Nanobody variants against a bacterial MmcQ/YjbR family protein

The surface covered by this nanobody combines a helix, neighboring strands and loops of a MmcQ/YjbR family DNA-binding protein from Bacteroidota. It mixes hydrophobic side chains with acidic and basic ones. All structures and changes in binding described here come from computation, not from measurement.

Target sequence: MTLEDLRQTCISLPHVTEDVKYGTDLCFSIGNKIFCGTRIEGPFRTGIKCEESDFAHLVEREGIVPMPRLSKTFWIRIEKANSLTPAEWKNYLRKSYALVLSTLPLKVRQSLK

Starting nanobody sequence: EVQLVESGGGLVQAGGSLRLFCAASGFSISDYLMAWLRQAPGKRREWVASITRTGYTLYADSVRDRFTISRDNAKNTVSLQMNSLKPEDTAIYFCAAYDYGEDGSNRGDFGAEHWGQGTQVTVSS

Here is the predicted structure of the unmutated complex.
Amino acid sequence: MTLEDLRQTCISLPHVTEDVKYGTDLCFSIGNKIFCGTRIEGPFRTGIKCEESDFAHLVEREGIVPMPRLSKTFWIRIEKANSLTPAEWKNYLRKSYALVLSTLPLKVRQSLK
Amino acid sequence: EVQLVESGGGLVQAGGSLRLFCAASGFSISDYLMAWLRQAPGKRREWVASITRTGYTLYADSVRDRFTISRDNAKNTVSLQMNSLKPEDTAIYFCAAYDYGEDGSNRGDFGAEHWGQGTQVTVSS
């Protein structure tokens, strides 16, 4: 998983916007809420939101940890790109998008479509 | 002394072009992710474009395909070519340097972000 591969996967989802946060992180949002943030350059670091059941087993993998300050909402930090297979990357990125979309106020969700 | 100095701003009509320059002194940009940000009157500073140490470029949606960021590590400069300018591009433009710390958010006592004082771009209709 390269930065460009991750970017193309995220922007292919409906209504995704991108912005650079903290100068060094590329972040992808739906309804102004981030569902994936990744370091642009340097040691690999990507954060996504998970379902509780996915969180429980993913954080046991080498290279995946609970995201600091966000573990109670089941965010993980992936520190090695090969901790997920390419199919798992697509699956968990899509799930993160869906989870964050589901947290948006109804009015905001309606304005997206 | 560490400095970033922006230049090349000015008044231009819509549809026109400008090239901004950012000259660094007191440090080498070769070790930094370089970026342009802008601040319009009454608005928060917003990200415009970034260029990595290896030359990979990223652009805000509002400027993609109109602006081009580039770096010249030998001259210690960054530039922003701005084409097809619109009135909404009116802002003070800032050059910034970002260090790759372990967490990328705080550089502690060094590796802190460096910012210029900005250069004004005004696009008239």
């Amino acid at each position: 998983m390269t930065l460009e591969d991750l970017r193309q996967t995220c922007i292919s989802l409906p209504h995704v916007t991108e912005d650079v946060k903290y100068g060094t992180d590329l972040c992808f949002s739906i309804g102004n809420k981030i569902f994936c943030g990744t370091r642009i350059e340097g040691p690999f670091r990507t954060g996504i939101k998970c379902e509780e059941s996915d969180f429980a087993h993913l954080v046991e993998r080498e290279g995946i940890v609970p995201m600091p300050r966000l573990s109670k909402t089941f965010w993980i930090r992936i520190e090695k790109a090969n901790s997920l297979t390419p199919a798992e990357w697509k699956n968990y990125l899509r799930k993160s998008y869906a989870l964050v979309l589901s947290t948006l106020p109804l009015k905001v969700r309606q304005s997206l479509k | 002394e560490v400095q970033l100095v922006e230049s090349g701003g000015g008044l231009v009509q819509a549809g026109g072009s400008l090239r901004l320059f950012c000259a660094a002194s007191g440090f080498s940009i070769s070790d930094y992710l370089m970026a342009w940000l802008r601040q319009a009157p009454g608005k928060r500073r917003e990200w415009v474009a970034s260029i990595t140490r290896t030359g990979y470029t990223l652009y805000a949606d509002s400027v993609r395909d109109r602006f081009t960021i580039s770096r010249d590590n030998a001259k210690n400069t960054v530039s922003l070519q701005m084409n097809s300018l619109k009135p909404e591009d009116t802002a003070i433009y800032f050059c910034a340097a970002y260090d790759y710390g372990e967490d990328g958010s705080n550089r502690g006592d060094f590796g802190a972000e460096h910012w210029g004082q900005g250069t004004q771009v005004t696009v008239s209709s």

Numbering is sequential along each chain rather than by an antibody scheme, and residues belong to the binder unless marked as the target's.

In the starting model, framework W47 lies against target D19 and V20, L33 of CDR1 meets target I40, and L58 of CDR2 covers target L26 and I40. Y56 contacts L3 and hydrogen-bonds to E4 in the target helix, while R64 forms a salt bridge with target E18. T52, R53 and Y100 gather around target E41. Within CDR3, Y98 rests on target G23, and G101 makes a backbone hydrogen bond to target R39. This design is the first lead.

Round 1 introduces G104W in CDR3, which is strongly disfavored by the calculation. The glycine has no stable target contact, and the tryptophan variant cannot be placed reliably. The loop may lack room for so large a ring.

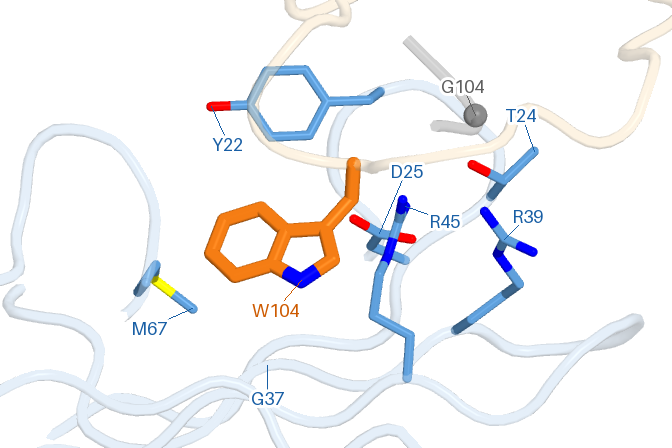
G104W near target Y22, T24 and R45, with the old side chain gray, the new one orange and target residues blue. Dashes in these pictures mark polar contacts in a single prediction; the text follows the consensus of the predictions, so the two can differ.

In round 2, T52R/Y98W scores far below the starting design. Larger side chains replace those lying against target E41 and G23, and no dependable binding geometry emerges. Crowding is plausible, but neither mutation can be blamed individually.

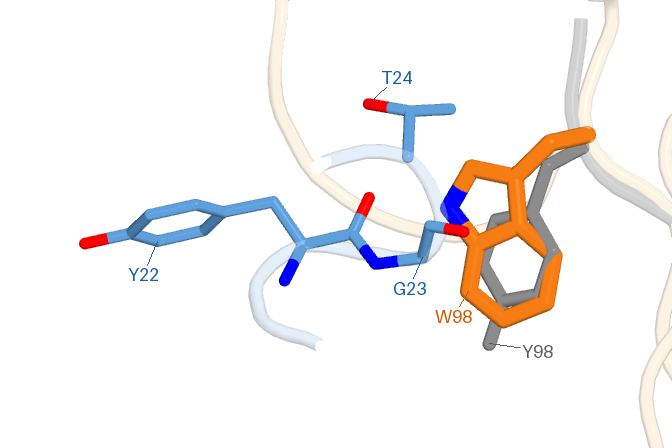
Y98W with target Y22, G23 and T24.

Y100V, in round 3, is predicted to stabilize the complex greatly and becomes the current lead. Valine keeps contact with target E41 but gives up the tyrosine's hydrogen bond to it and its contact with target T24. L33 now reaches target T24, and D61 gains a hydrogen bond to the backbone of target E18. A compact side chain may let the wider interface settle more closely.

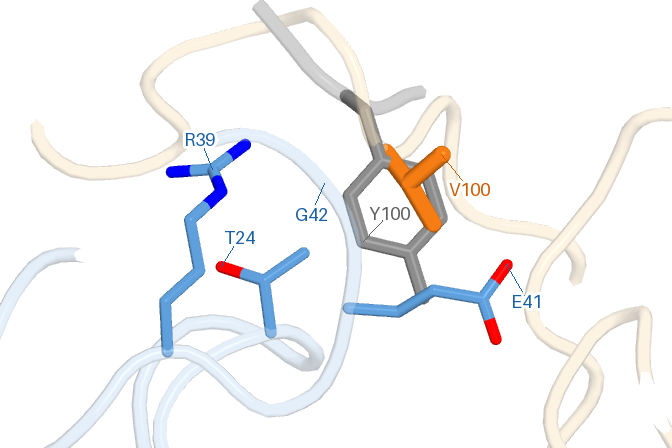
Y100V with target T24, R39, E41 and G42.

Round 4 tests Y98S, which scores below the current lead. The tyrosine spans target G23 and T24, whereas serine meets target Y22 and the binder sits differently. Glycine leaves the target backbone exposed, so a flat ring probably covers this loop better.

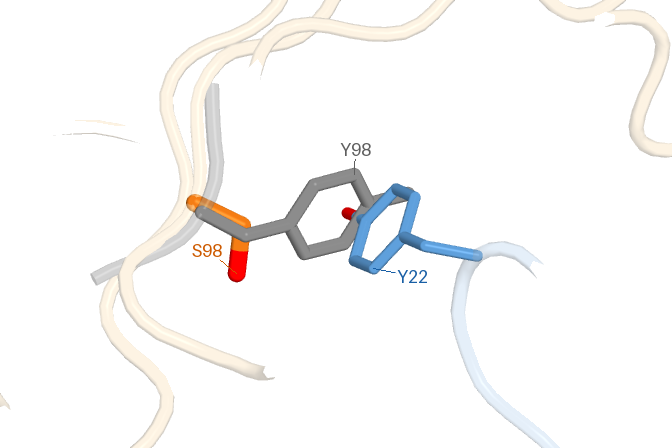
Y98S beside target Y22.

L58Q in round 5 is predicted to destabilize the complex severely. Leucine lies on target L26 and I40, and with glutamine the binder's placement becomes uncertain. A polar amide is likely a poor partner for these hydrocarbon side chains.

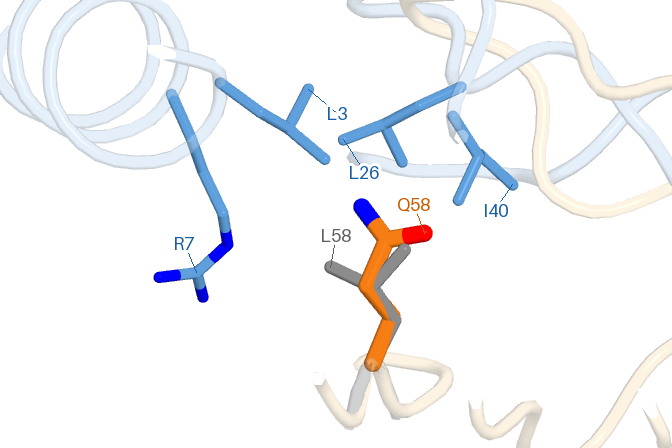
L58Q with target L3, R7, L26 and I40.

Round 6 tries L58W, and the calculation strongly disfavors it. Tryptophan offers target L26 and I40 a largely nonpolar surface, yet yields no reliable complex. This suggests that size matters here as well as polarity.

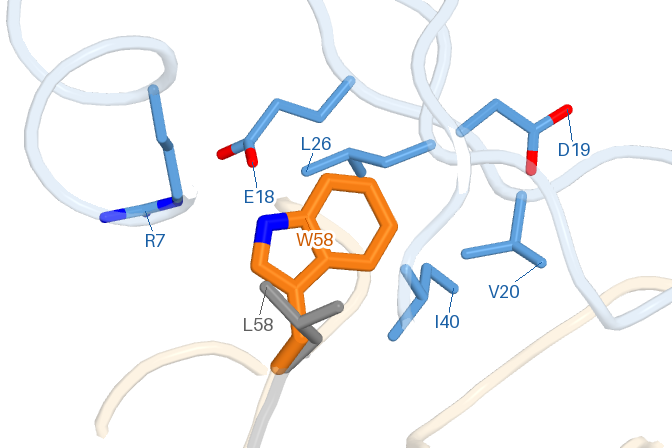
L58W with target V20, L26 and I40.

With Y98T, round 7 scores far below the current lead. Threonine retains target G23, but both this position and L33 lose target T24. New contacts from F110 to target V20 and G23 do not compensate, again suggesting that a short side chain cannot replace the ring.

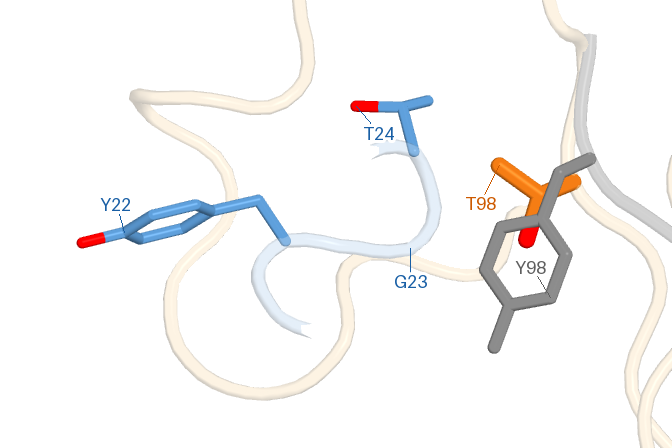
Y98T with target Y22, G23 and T24.

In round 8, L58F is heavily disfavored. The leucine contacts with target L26 and I40 give way to an uncertain arrangement. A rigid aromatic ring apparently fits this patch less well than a branched aliphatic chain.

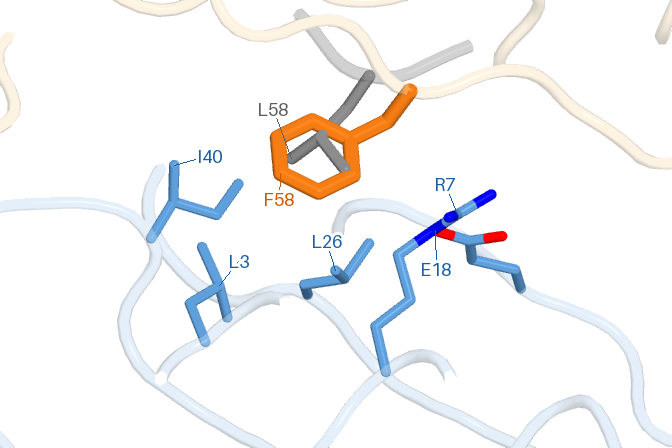
L58F with target L3, L26 and I40.

Round 9 combines R53P/D103N, with a large predicted loss of stability. R53 holds target E41 through packing, a salt bridge and a backbone hydrogen bond, while D103 only grazes target R39. The variant has no well-defined placement. Proline lacks both the charge and the backbone NH, a plausible cause, although its effect is not isolated.

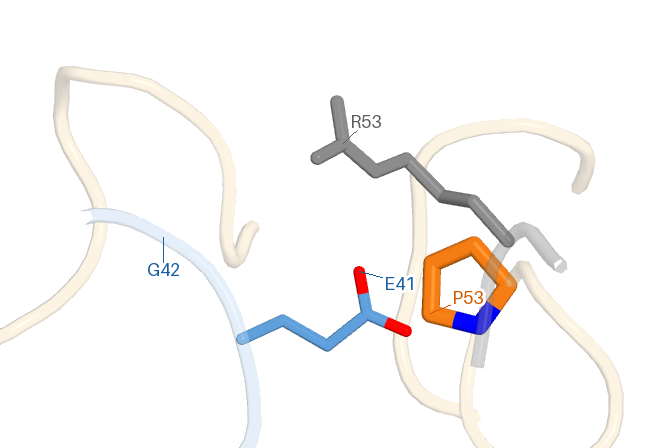
R53P beside target E41 and G42.

Y98N/V100W, in round 10, scores far below the current lead. It removes the ring over target G23 and T24 and restores bulk beside target E41, leaving the binding mode unresolved. Either change could contribute, given the earlier single mutations.

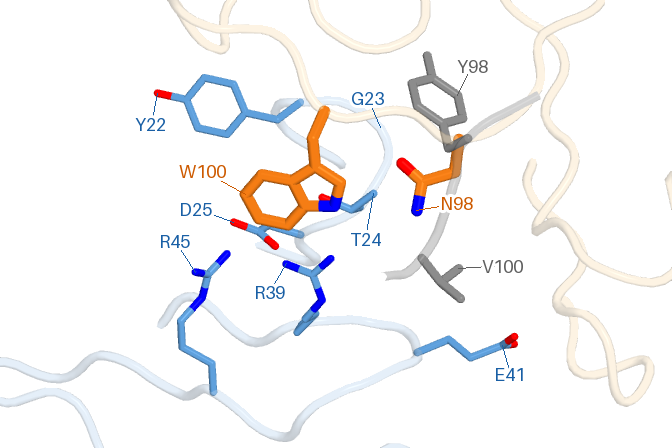
Y98N/V100W with target G23, T24, R39 and E41.

Round 11 makes G104T, which scores about level with the current lead and is not kept. Neither glycine nor threonine holds a lasting target contact, so the position appears to tolerate a modest side chain without benefiting from it.

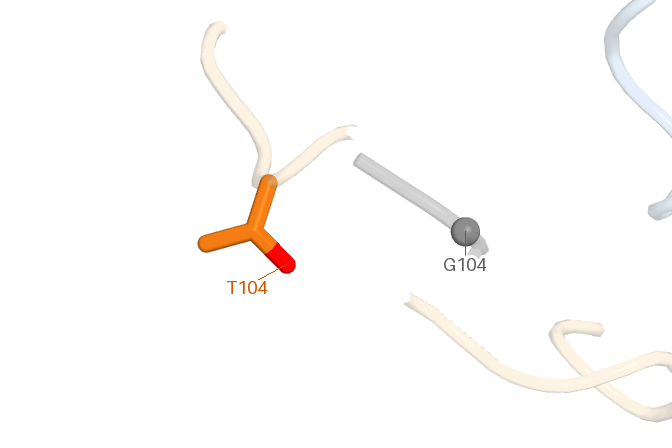
G104T, with no target residue near enough to draw.

In round 12, G101E is favored by the calculation and joins Y100V in the current lead. G101 has no persistent contact in the Y100V background, whereas glutamate lies against target P43. V100 also gains target G42, and S105 gains target Y22. The benefit may come from glutamate's methylene groups meeting the proline ring and from a better-seated CDR3, since E101 shows no salt bridge.

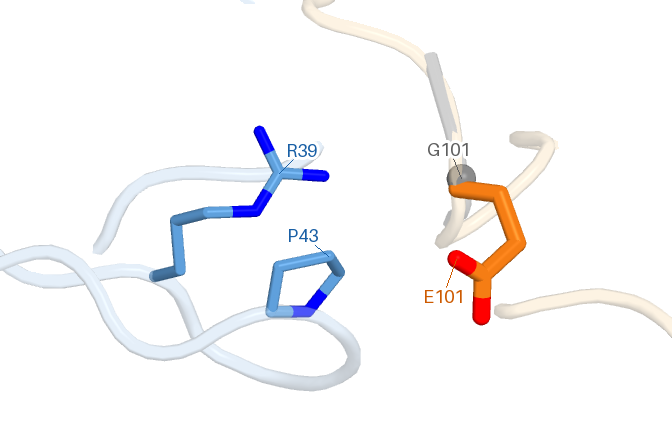
G101E with target R39 and P43.

Round 13 brings G104L/S105I, predicted to destabilize the complex substantially. Previously G104 brushes target Y22 and T24, and S105 rests on target Y22. Neither hydrophobic replacement finds a steady partner, and D103 loses a salt bridge with target R45. Together they may reshape the loop.

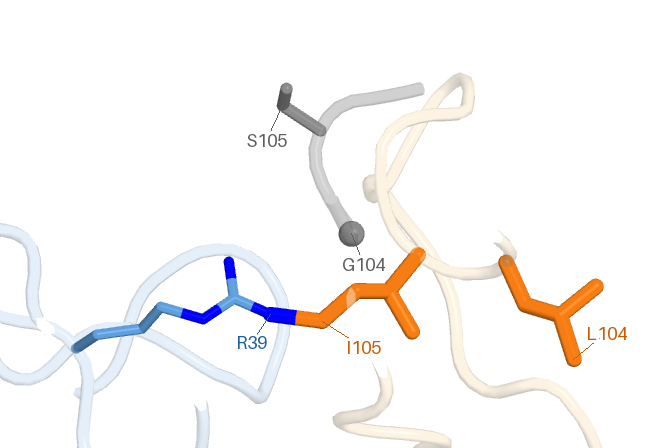
G104L/S105I with target R39.

S50V in round 14 is strongly disfavored. Valine turns a marginal CDR2 contact with target V20 into real packing, but L33 loses target T24 and D61 loses its hydrogen bond to target E18. The added bulk may prop the surfaces apart, so that a local gain costs more elsewhere.

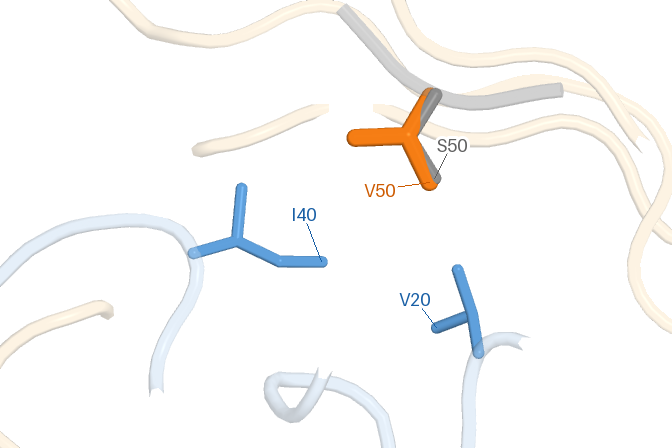
S50V with target V20 and I40.

Round 15 pairs S50K/R53S and scores far below the current lead. A long, charged residue replaces the serine near hydrophobic target V20, and the arginine that pairs with target E41 is removed. Both changes look costly, but the modelled complex is too uncertain to show which matters.

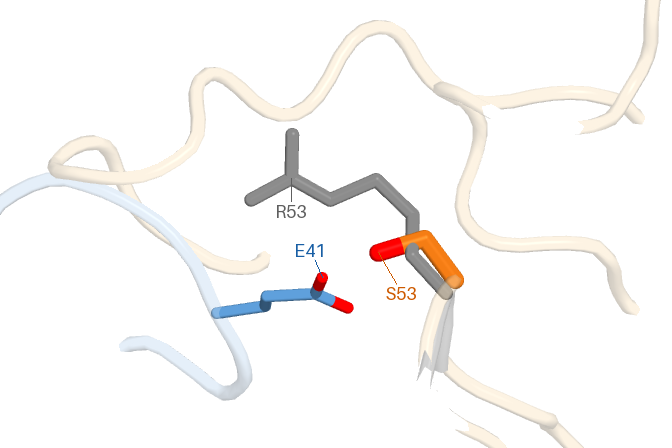
R53S beside target E41.

For V100K in round 16, the calculation predicts a large destabilization. Lysine preserves the lead's backbone hydrogen bond to target R39 but loses valine's packing against target E41 and G42. It forms no salt bridge with that glutamate, suggesting that fit matters more here than an opposite charge.

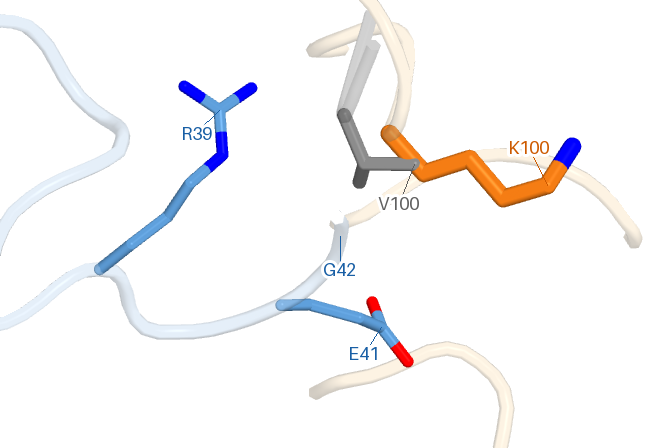
V100K with target R39, E41 and G42.

Round 17 introduces Y56S, which scores far below the current lead. Tyrosine covers target L3 and E4 and hydrogen-bonds to the latter, while the serine variant cannot be positioned with confidence. Serine keeps a hydroxyl but probably lacks the reach and surface to engage the helix.

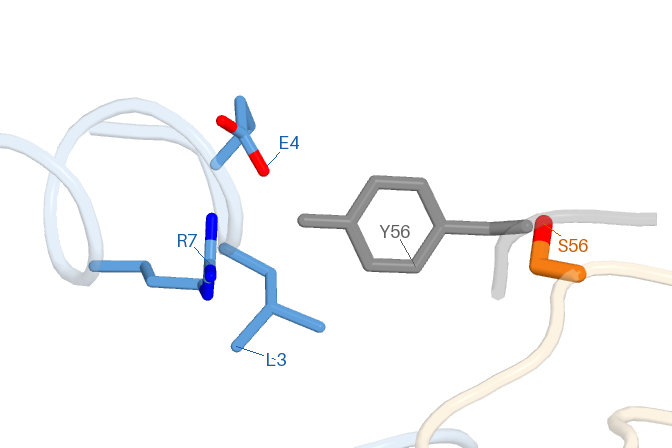
Y56S with target L3, E4 and R7.

T52Y/Y98H, in round 18, is heavily disfavored by the calculation. It enlarges the residue against target E41 and puts a smaller, more polar ring in place of the one over target G23 and T24. No trustworthy arrangement results, and the two effects cannot be separated.

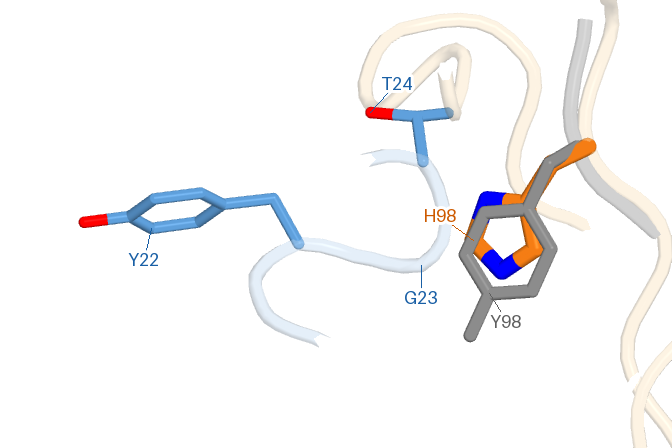
Y98H with target Y22, G23 and T24.

In round 19, V100P/S105R scores above the current lead and replaces it. Proline keeps the backbone hydrogen bond to target R39 and the contact with target E41, though not with target G42. Arginine maintains contact with target Y22 but sits near the like charge of target R45. These contacts do not explain the gain. Proline may stiffen CDR3 usefully, but neither mutation is tested alone.

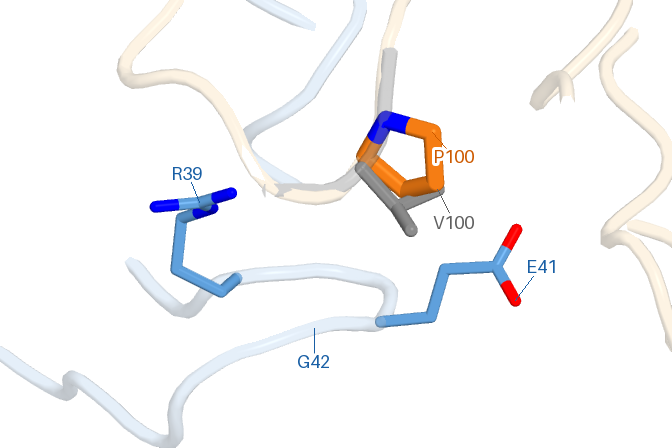
V100P with target R39, E41 and G42.

The best design overall carries Y100P/G101E/S105R relative to the start and scores far above it, with a confidently predicted interface. In this model E102 makes a backbone hydrogen bond to target R39 and D103 pairs with target R45, while E101 no longer shows a steady contact.

Final sequence: EVQLVESGGGLVQAGGSLRLFCAASGFSISDYLMAWLRQAPGKRREWVASITRTGYTLYADSVRDRFTISRDNAKNTVSLQMNSLKPEDTAIYFCAAYDPEEDGRNRGDFGAEHWGQGTQVTVSS

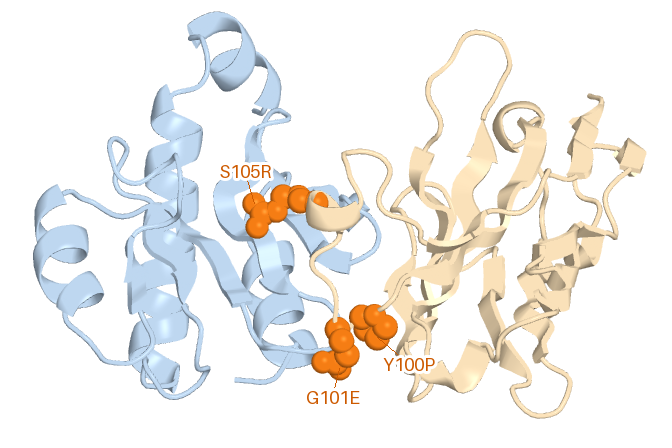
The final complex, with the target pale blue, the binder pale orange and side chains that differ from the start as orange spheres.

Against this target, the predictions favor leucine at 58 on target L26 and I40, tyrosine at 56 on the target helix, and tyrosine at 98 across target Y22 to T24. Around target E41 they favor a compact, nonpolar residue at 100, valine or proline, alongside T52 and R53, although the evidence for those two comes only from paired mutations. Glutamate at 101 is favored, as is arginine at 105 in combination with P100. L33, W47, D61 and R64 also carry the modelled interface but are never varied.

The predictions disfavor polar or aromatic replacements at 58, short side chains at 56 and 98, and long or bulky ones at 100. Positions 50 and 104 are best kept small. An added hydrogen bond or hydrophobic contact is expected to help only when the rest of the interface stays well seated.